Swapping side chains on a minibinder for a Chryseobacterium protein

The starting design was a helical minibinder of 88 residues, and its target was a carrier domain-containing protein from Chryseobacterium sp. JM1, possibly just one domain of it. All structures and binding changes described here were predicted by computation, and none was observed experimentally.

Target sequence: MIPSFYVELENIPLTHNGKIDREKLPEISSSDLIKKEYIAPTTDLEKQLVEIWEEILGIGNIGITDNFFELGGNSMNVIRIIGEIQNKMGKLINVGTFLEAPTITELVLVINTLDSGEKKVFKTII

Starting binder: SLLDLFEDLENELKKVVSDKMAMYLFLYGYEILREMASEGDLSKKKFRRRIKKMIRRVLKGKSVSSKTIKKIIDFFEKFFDKVMKRLN

The binder's second helix lay across a largely hydrophobic, helical face of the target. At its center, binder L27 nestled among target S75, V78, I79, V95 and L99, flanked by binder M23, Y24, F26, Y28 and Y30. Further along, binder E31 and R34 met the target stretch from I93 to V95. On the first helix, binder F6 and E7 rested on target M76, while binder E10 hydrogen-bonded to target S75. On the third, binder R57 and V58 reached target I126.

Every swap below was made in the binder, and each variant was compared with the baseline, the best design up to that point.

1. L27Y/E31M/R57I replaced the central leucine, the glutamate against target N94 and V95, and the arginine against target I126. Our calculations indicated that these swaps strongly disfavored complex formation. The binder could no longer be placed reliably. Tyrosine may have been too bulky for the leucine's site, although its effect could not be separated from the other two.

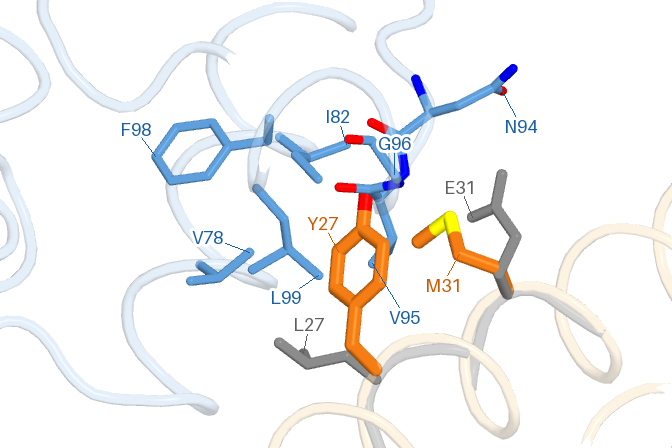
L27Y and E31M overlaid on the baseline pose near target V78, N94, V95 and L99, with old side chains gray, new ones orange and target residues blue. In every panel, a dashed line is a polar contact in that particular model; some don't hold up in repeat predictions, and the text doesn't count them.

2. E7D/Y30D/R57E changed residues that touched target M76, I79 and I126, respectively. The variant was predicted to bind far worse, and no dependable complex emerged. All three swaps put carboxylates where hydrophobic target residues had been met, and stripping water from such charges is generally costly.

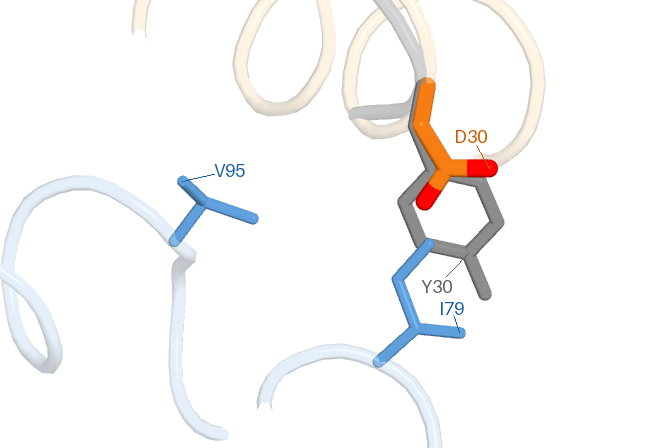
Y30D overlaid on the baseline pose beside target I79 and V95.

3. Y24W/R57M/V58Y altered the tyrosine on target L99 and both third-helix residues on target I126. When evaluated, this binder had weaker predicted binding than the baseline. It moved on the target, with W24 still against target L99 but neither M57 nor Y58 holding a lasting contact. The larger rings may not have fitted the original arrangement.

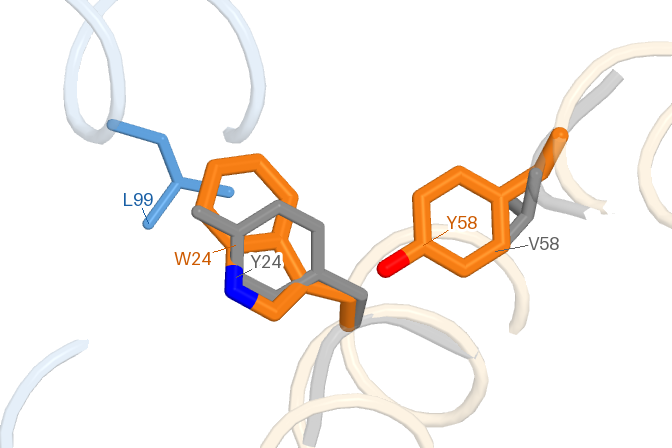
Y24W and V58Y with target L99, the old binder overlaid on the new pose.

4. L3M/E10N/L27H replaced a leucine that grazed target M76, the hydrogen-bond partner of target S75, and the central leucine. With these swaps made, the binder was expected to grip far more loosely. Its placement became uncertain. A polar histidine in the hydrophobic center was a plausible cause, as was shortening the side chain that reached target S75.

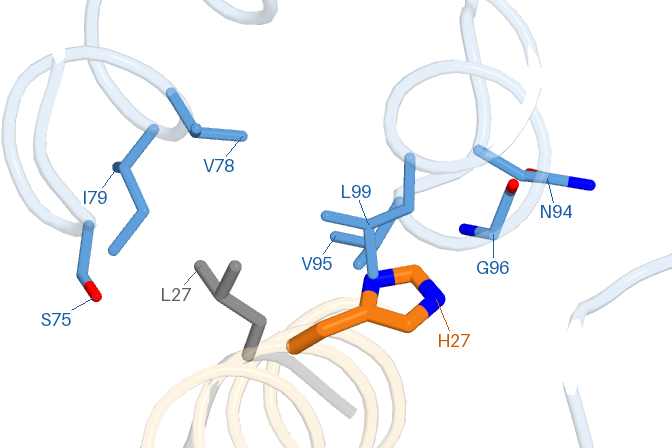
L27H overlaid on the baseline pose among target S75, V78, I79, V95 and L99.

5. E7L/E10Y/R57I removed three charged residues, which had met target M76, S75 and I126. The calculations indicated that complex formation became much less favorable. They gave no trustworthy pose, so contacts could not explain the result. Adding hydrophobic side chains around a hydrophobic patch was evidently not sufficient.

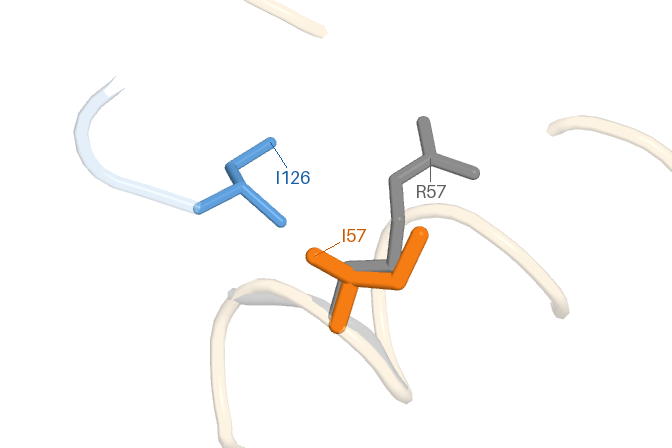
R57I overlaid on the baseline pose beside target I126.

6. Y28Q, a single swap, replaced the ring lying against target G96, L99 and I126. This variant bound far worse in the model. Q28 only brushed target G96, although binder F6 picked up target I125. The flexible, polar glutamine probably gave up the ring's packing without enough in return.

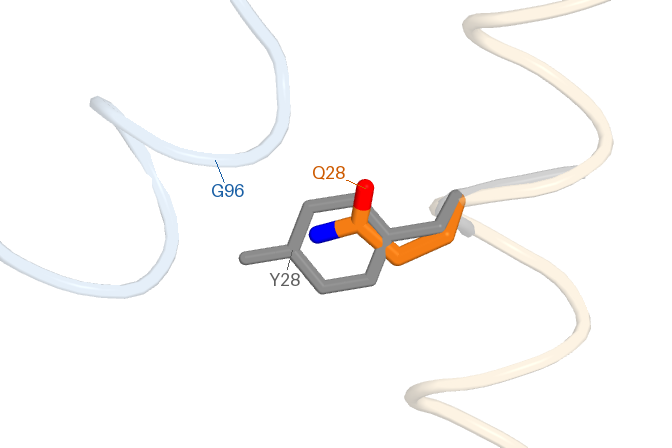
Y28Q near target G96, the old binder overlaid on the new pose.

7. L3E/M23H/F26Y changed the leucine skimming target M76, the methionine on target F69, and the phenylalanine on target S75, M76 and I79. On evaluation, predicted binding was much weaker than the baseline's. No well-defined complex was found. Each swap added polarity opposite nonpolar target side chains, which may have made the surface harder to bury.

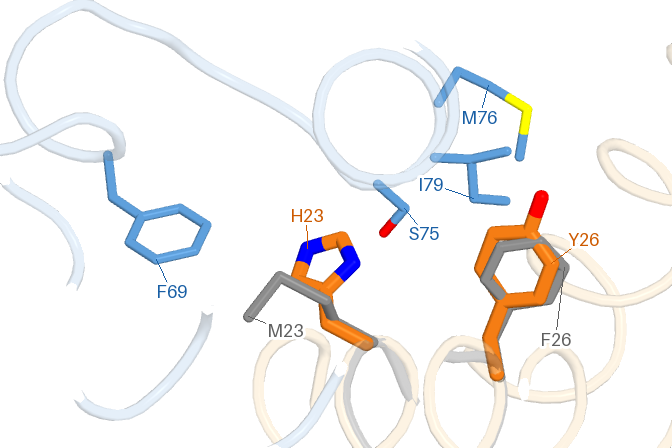
F26Y and M23H overlaid on the baseline pose near target F69, S75, M76 and I79.

8. F26L/Y28G/R34L replaced that same phenylalanine, the tyrosine on target G96, L99 and I126, and the arginine hydrogen-bonded to the backbone of target I93. Once these swaps were made, the modelled grip was looser. The binder shifted, leaving L26 in faint contact with target S75 and M76, and G28 with target I125. Binder L34 met target Y6, binder F6 gained target I79, and binder E31 hydrogen-bonded to target N94. These gains apparently did not offset the loss of two rings and a backbone hydrogen bond.

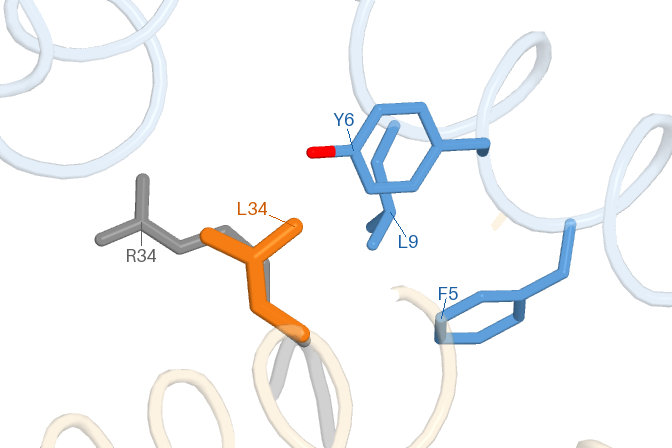
R34L near target F5, Y6 and L9, the old binder overlaid on the new pose.

9. Y24F/Y30L/R34L changed the tyrosines on target L99 and I79 and the arginine bonded to target I93. Our calculations indicated that the combination disfavored binding. In an altered pose, F24 scarcely reached target L99, L30 kept target I79, and L34 lay against target V121, F122 and I125. Binder F6 gained target I79 and binder E31 bonded to the backbone of target G96, but binder F26 left target S75 and I79. With so many contacts traded, no single cause stood out.

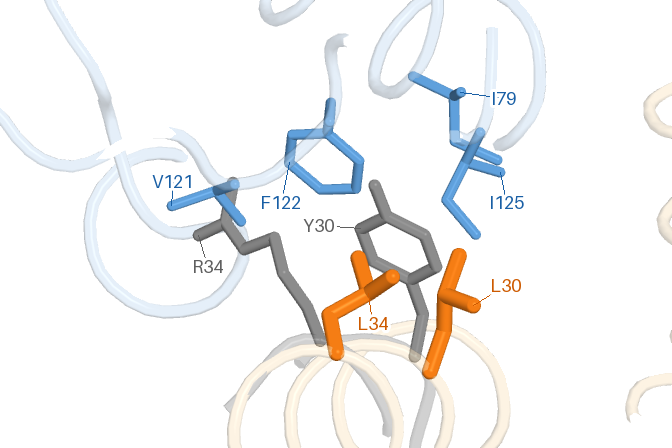
R34L and Y30L near target I79, V121, F122 and I125, the old binder overlaid on the new pose.

10. L27Q changed only the leucine among target S75, V78, I79, V95 and L99. The L27Q variant was predicted to bind far worse, and it had no reliable pose. Glutamine is close to leucine in size, so polarity was the likely problem: an amide would find few hydrogen-bond partners here. Losing this leucine could also have accounted for variants 1 and 4.

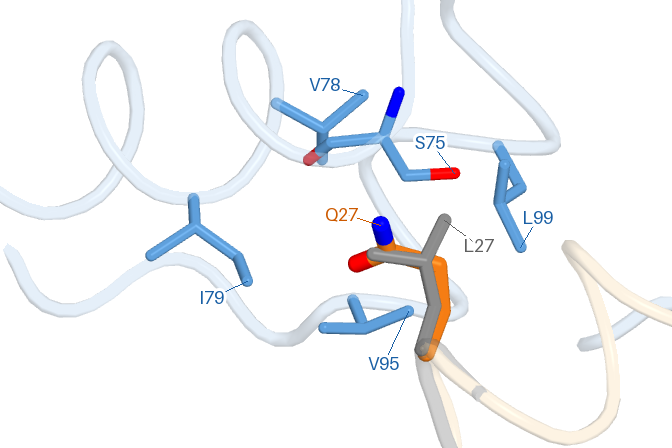
L27Q overlaid on the baseline pose among target S75, V78, I79, V95 and L99.

11. E10K/Y30F/R57Y reversed the charge beside target S75, removed a hydroxyl from the ring on target I79, and replaced the arginine on target I126. Evaluation gave much weaker computed binding. The binder moved: K10 only grazed target S75 and M76, F30 touched target L9 and I79, and Y57 had no stable partner. Binder L2 and L3 between them reached target E8, L9 and I12, while binder E7 and M23 let go of target M76 and F69. The new contacts seemed poor substitutes for the old.

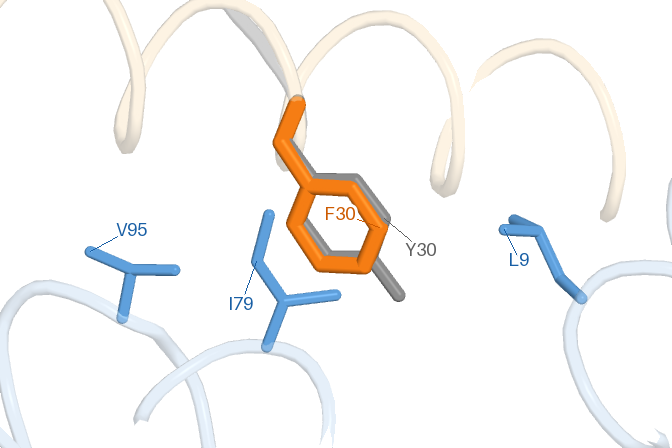
Y30F near target L9, I79 and V95, the old binder overlaid on the new pose.

12. M21L/Y28P/K60R changed two residues without lasting target contacts and the tyrosine on target G96, L99 and I126. With these swaps in place, the binder was expected to grip more tightly, and it became the baseline. L21 and R60 stayed off the target, and P28 just brushed target V95. The binder resettled, bringing its L3 onto target I79 and R80 and taking its F26 off target S75 and I79. Proline can bend a helix and may have encouraged a better fit, but no variant tested it alone.

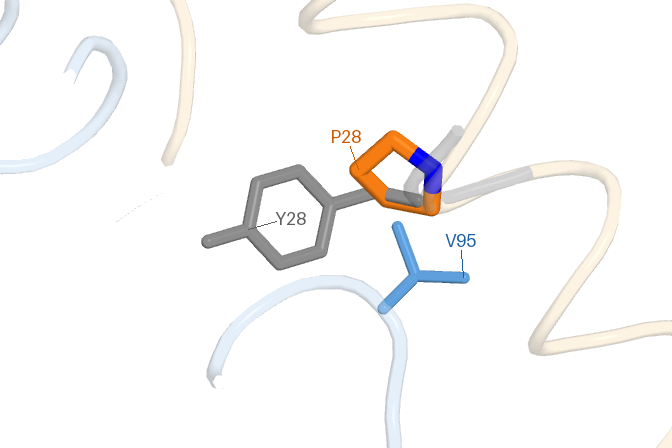
Y28P near target V95, the old binder overlaid on the new pose.

13. L2M/K20R/P28F, made on this new baseline, replaced a leucine on target I125 and I126, a lysine with no steady partner, and the proline near target V95. The calculations indicated that these swaps strongly disfavored the complex. F28 covered target V95, G96 and L99, while M2 and R20 held no contact. Binder F26 regained target S75 and I79, and binder L3 lost target I79 and R80. The ring may have drawn the binder back toward its earlier seating, gaining local packing at a cost elsewhere.

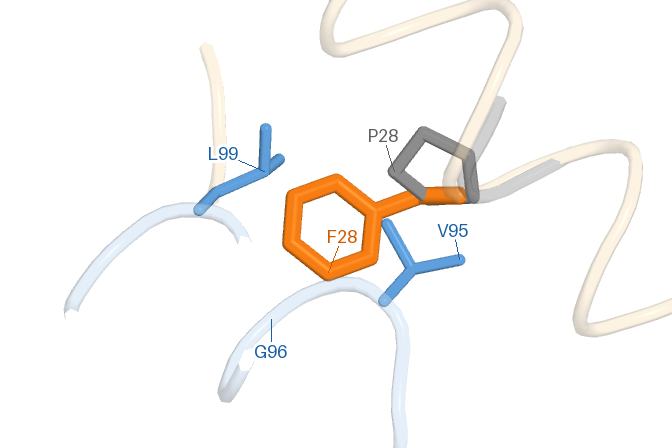
P28F near target V95, G96 and L99, the old binder overlaid on the new pose.

14. E31Q neutralized the glutamate that rested on target N94 and V95 and hydrogen-bonded to the latter's backbone. The variant was predicted to bind about equally well and was not carried forward. Despite a change in pose, Q31 kept both interactions with target V95, and binder R34 gained target L92. The charge therefore seemed dispensable, since an amide could make the bond too.

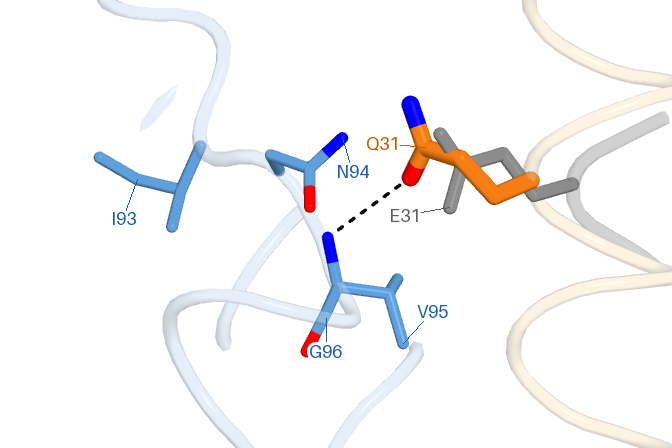
E31Q beside target I93, N94, V95 and G96.

15. K62Q replaced a loop lysine that had no persistent contact with the target. When evaluated, this binder was computed to bind much more weakly. Q62 also stayed clear, yet the pose changed. Binder F26 returned to target S75 and I79, binder Y30 gained target V95, and binder L3 lost target I79. This echoed variant 13, but the contacts did not explain how a loop swap caused it.

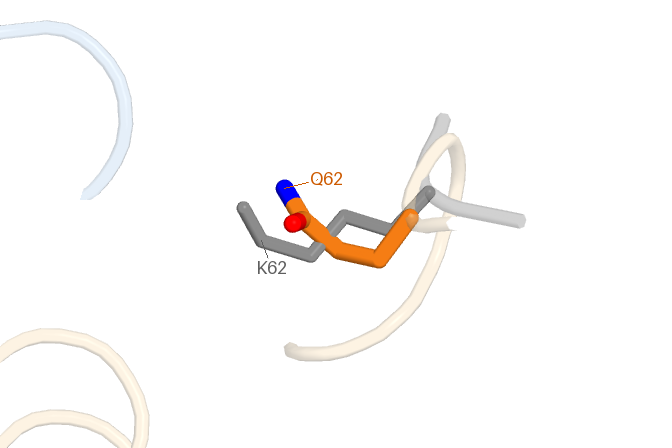
K62Q, the old binder overlaid on the new pose, with no target residue near enough to draw.

16. M23N/Y24A/E31K changed the methionine on target F69, the tyrosine on target L99, and the glutamate bonded to target V95. After these swaps, the expected grip was far looser. The model could not settle on a placement. Two hydrophobic contacts were probably lost, and a lysine side chain cannot accept a backbone hydrogen bond as glutamate can.

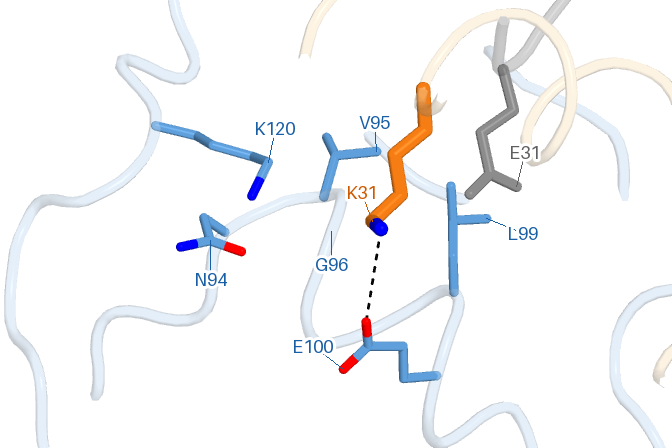
E31K near target N94, V95, G96, L99, E100 and K120.

17. S38E replaced a second-helix serine resting on target F122. Our calculations indicated that it favored complex formation, and it was kept. The pose shifted, and E38 only lightly touched target L92 and F122. Attraction to nearby target K120 and K123 was a possible reason, though no salt bridge appeared among the contacts.

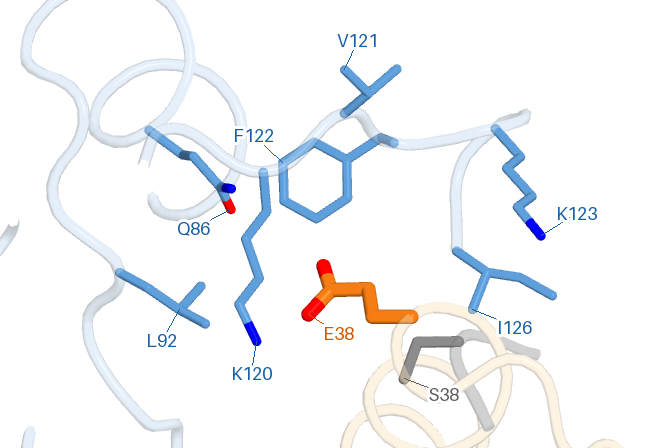
S38E near target L92, K120, F122 and K123.

The best design overall was variant 17, which carried M21L/Y28P/S38E/K60R. It was predicted to bind better than the start, with a confidently modelled interface.

Final binder: SLLDLFEDLENELKKVVSDKLAMYLFLPGYEILREMAEEGDLSKKKFRRRIKKMIRRVLRGKSVSSKTIKKIIDFFEKFFDKVMKRLN

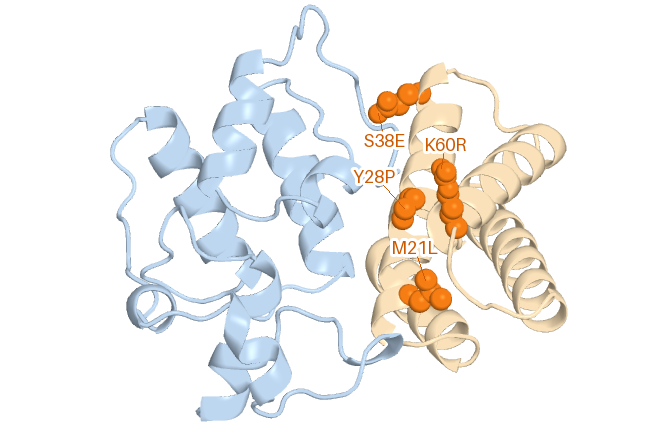
The final complex, with the target pale blue, the binder pale orange, and the M21L, Y28P, S38E and K60R side chains as orange spheres.

For this target, the predictions favored a hydrophobic center built around binder L27, set among target V78, I79, V95 and L99. Nonpolar or aromatic side chains surrounded it: binder L3 and Y30 on target I79, binder F6 and F26 on target M76, binder M23 on target F69, and binder Y24 on target L99. Binder Y30, L33, R34 and L87 also gathered around target I126. At the edges, the predictions favored hydrogen-bond partners, with binder E10 for target S75 and glutamate or glutamine at binder position 31 for the backbone of target V95. They also preferred glutamate to serine at binder position 38, and favored proline at 28 in the company of L21 and R60.

The predictions argued against a polar residue at binder position 27, glutamine at 28 or 62, and combinations that made the hydrophobic rim more polar. They did not consistently reward extra contacts, so a swap was best judged by how the whole binder sat afterward.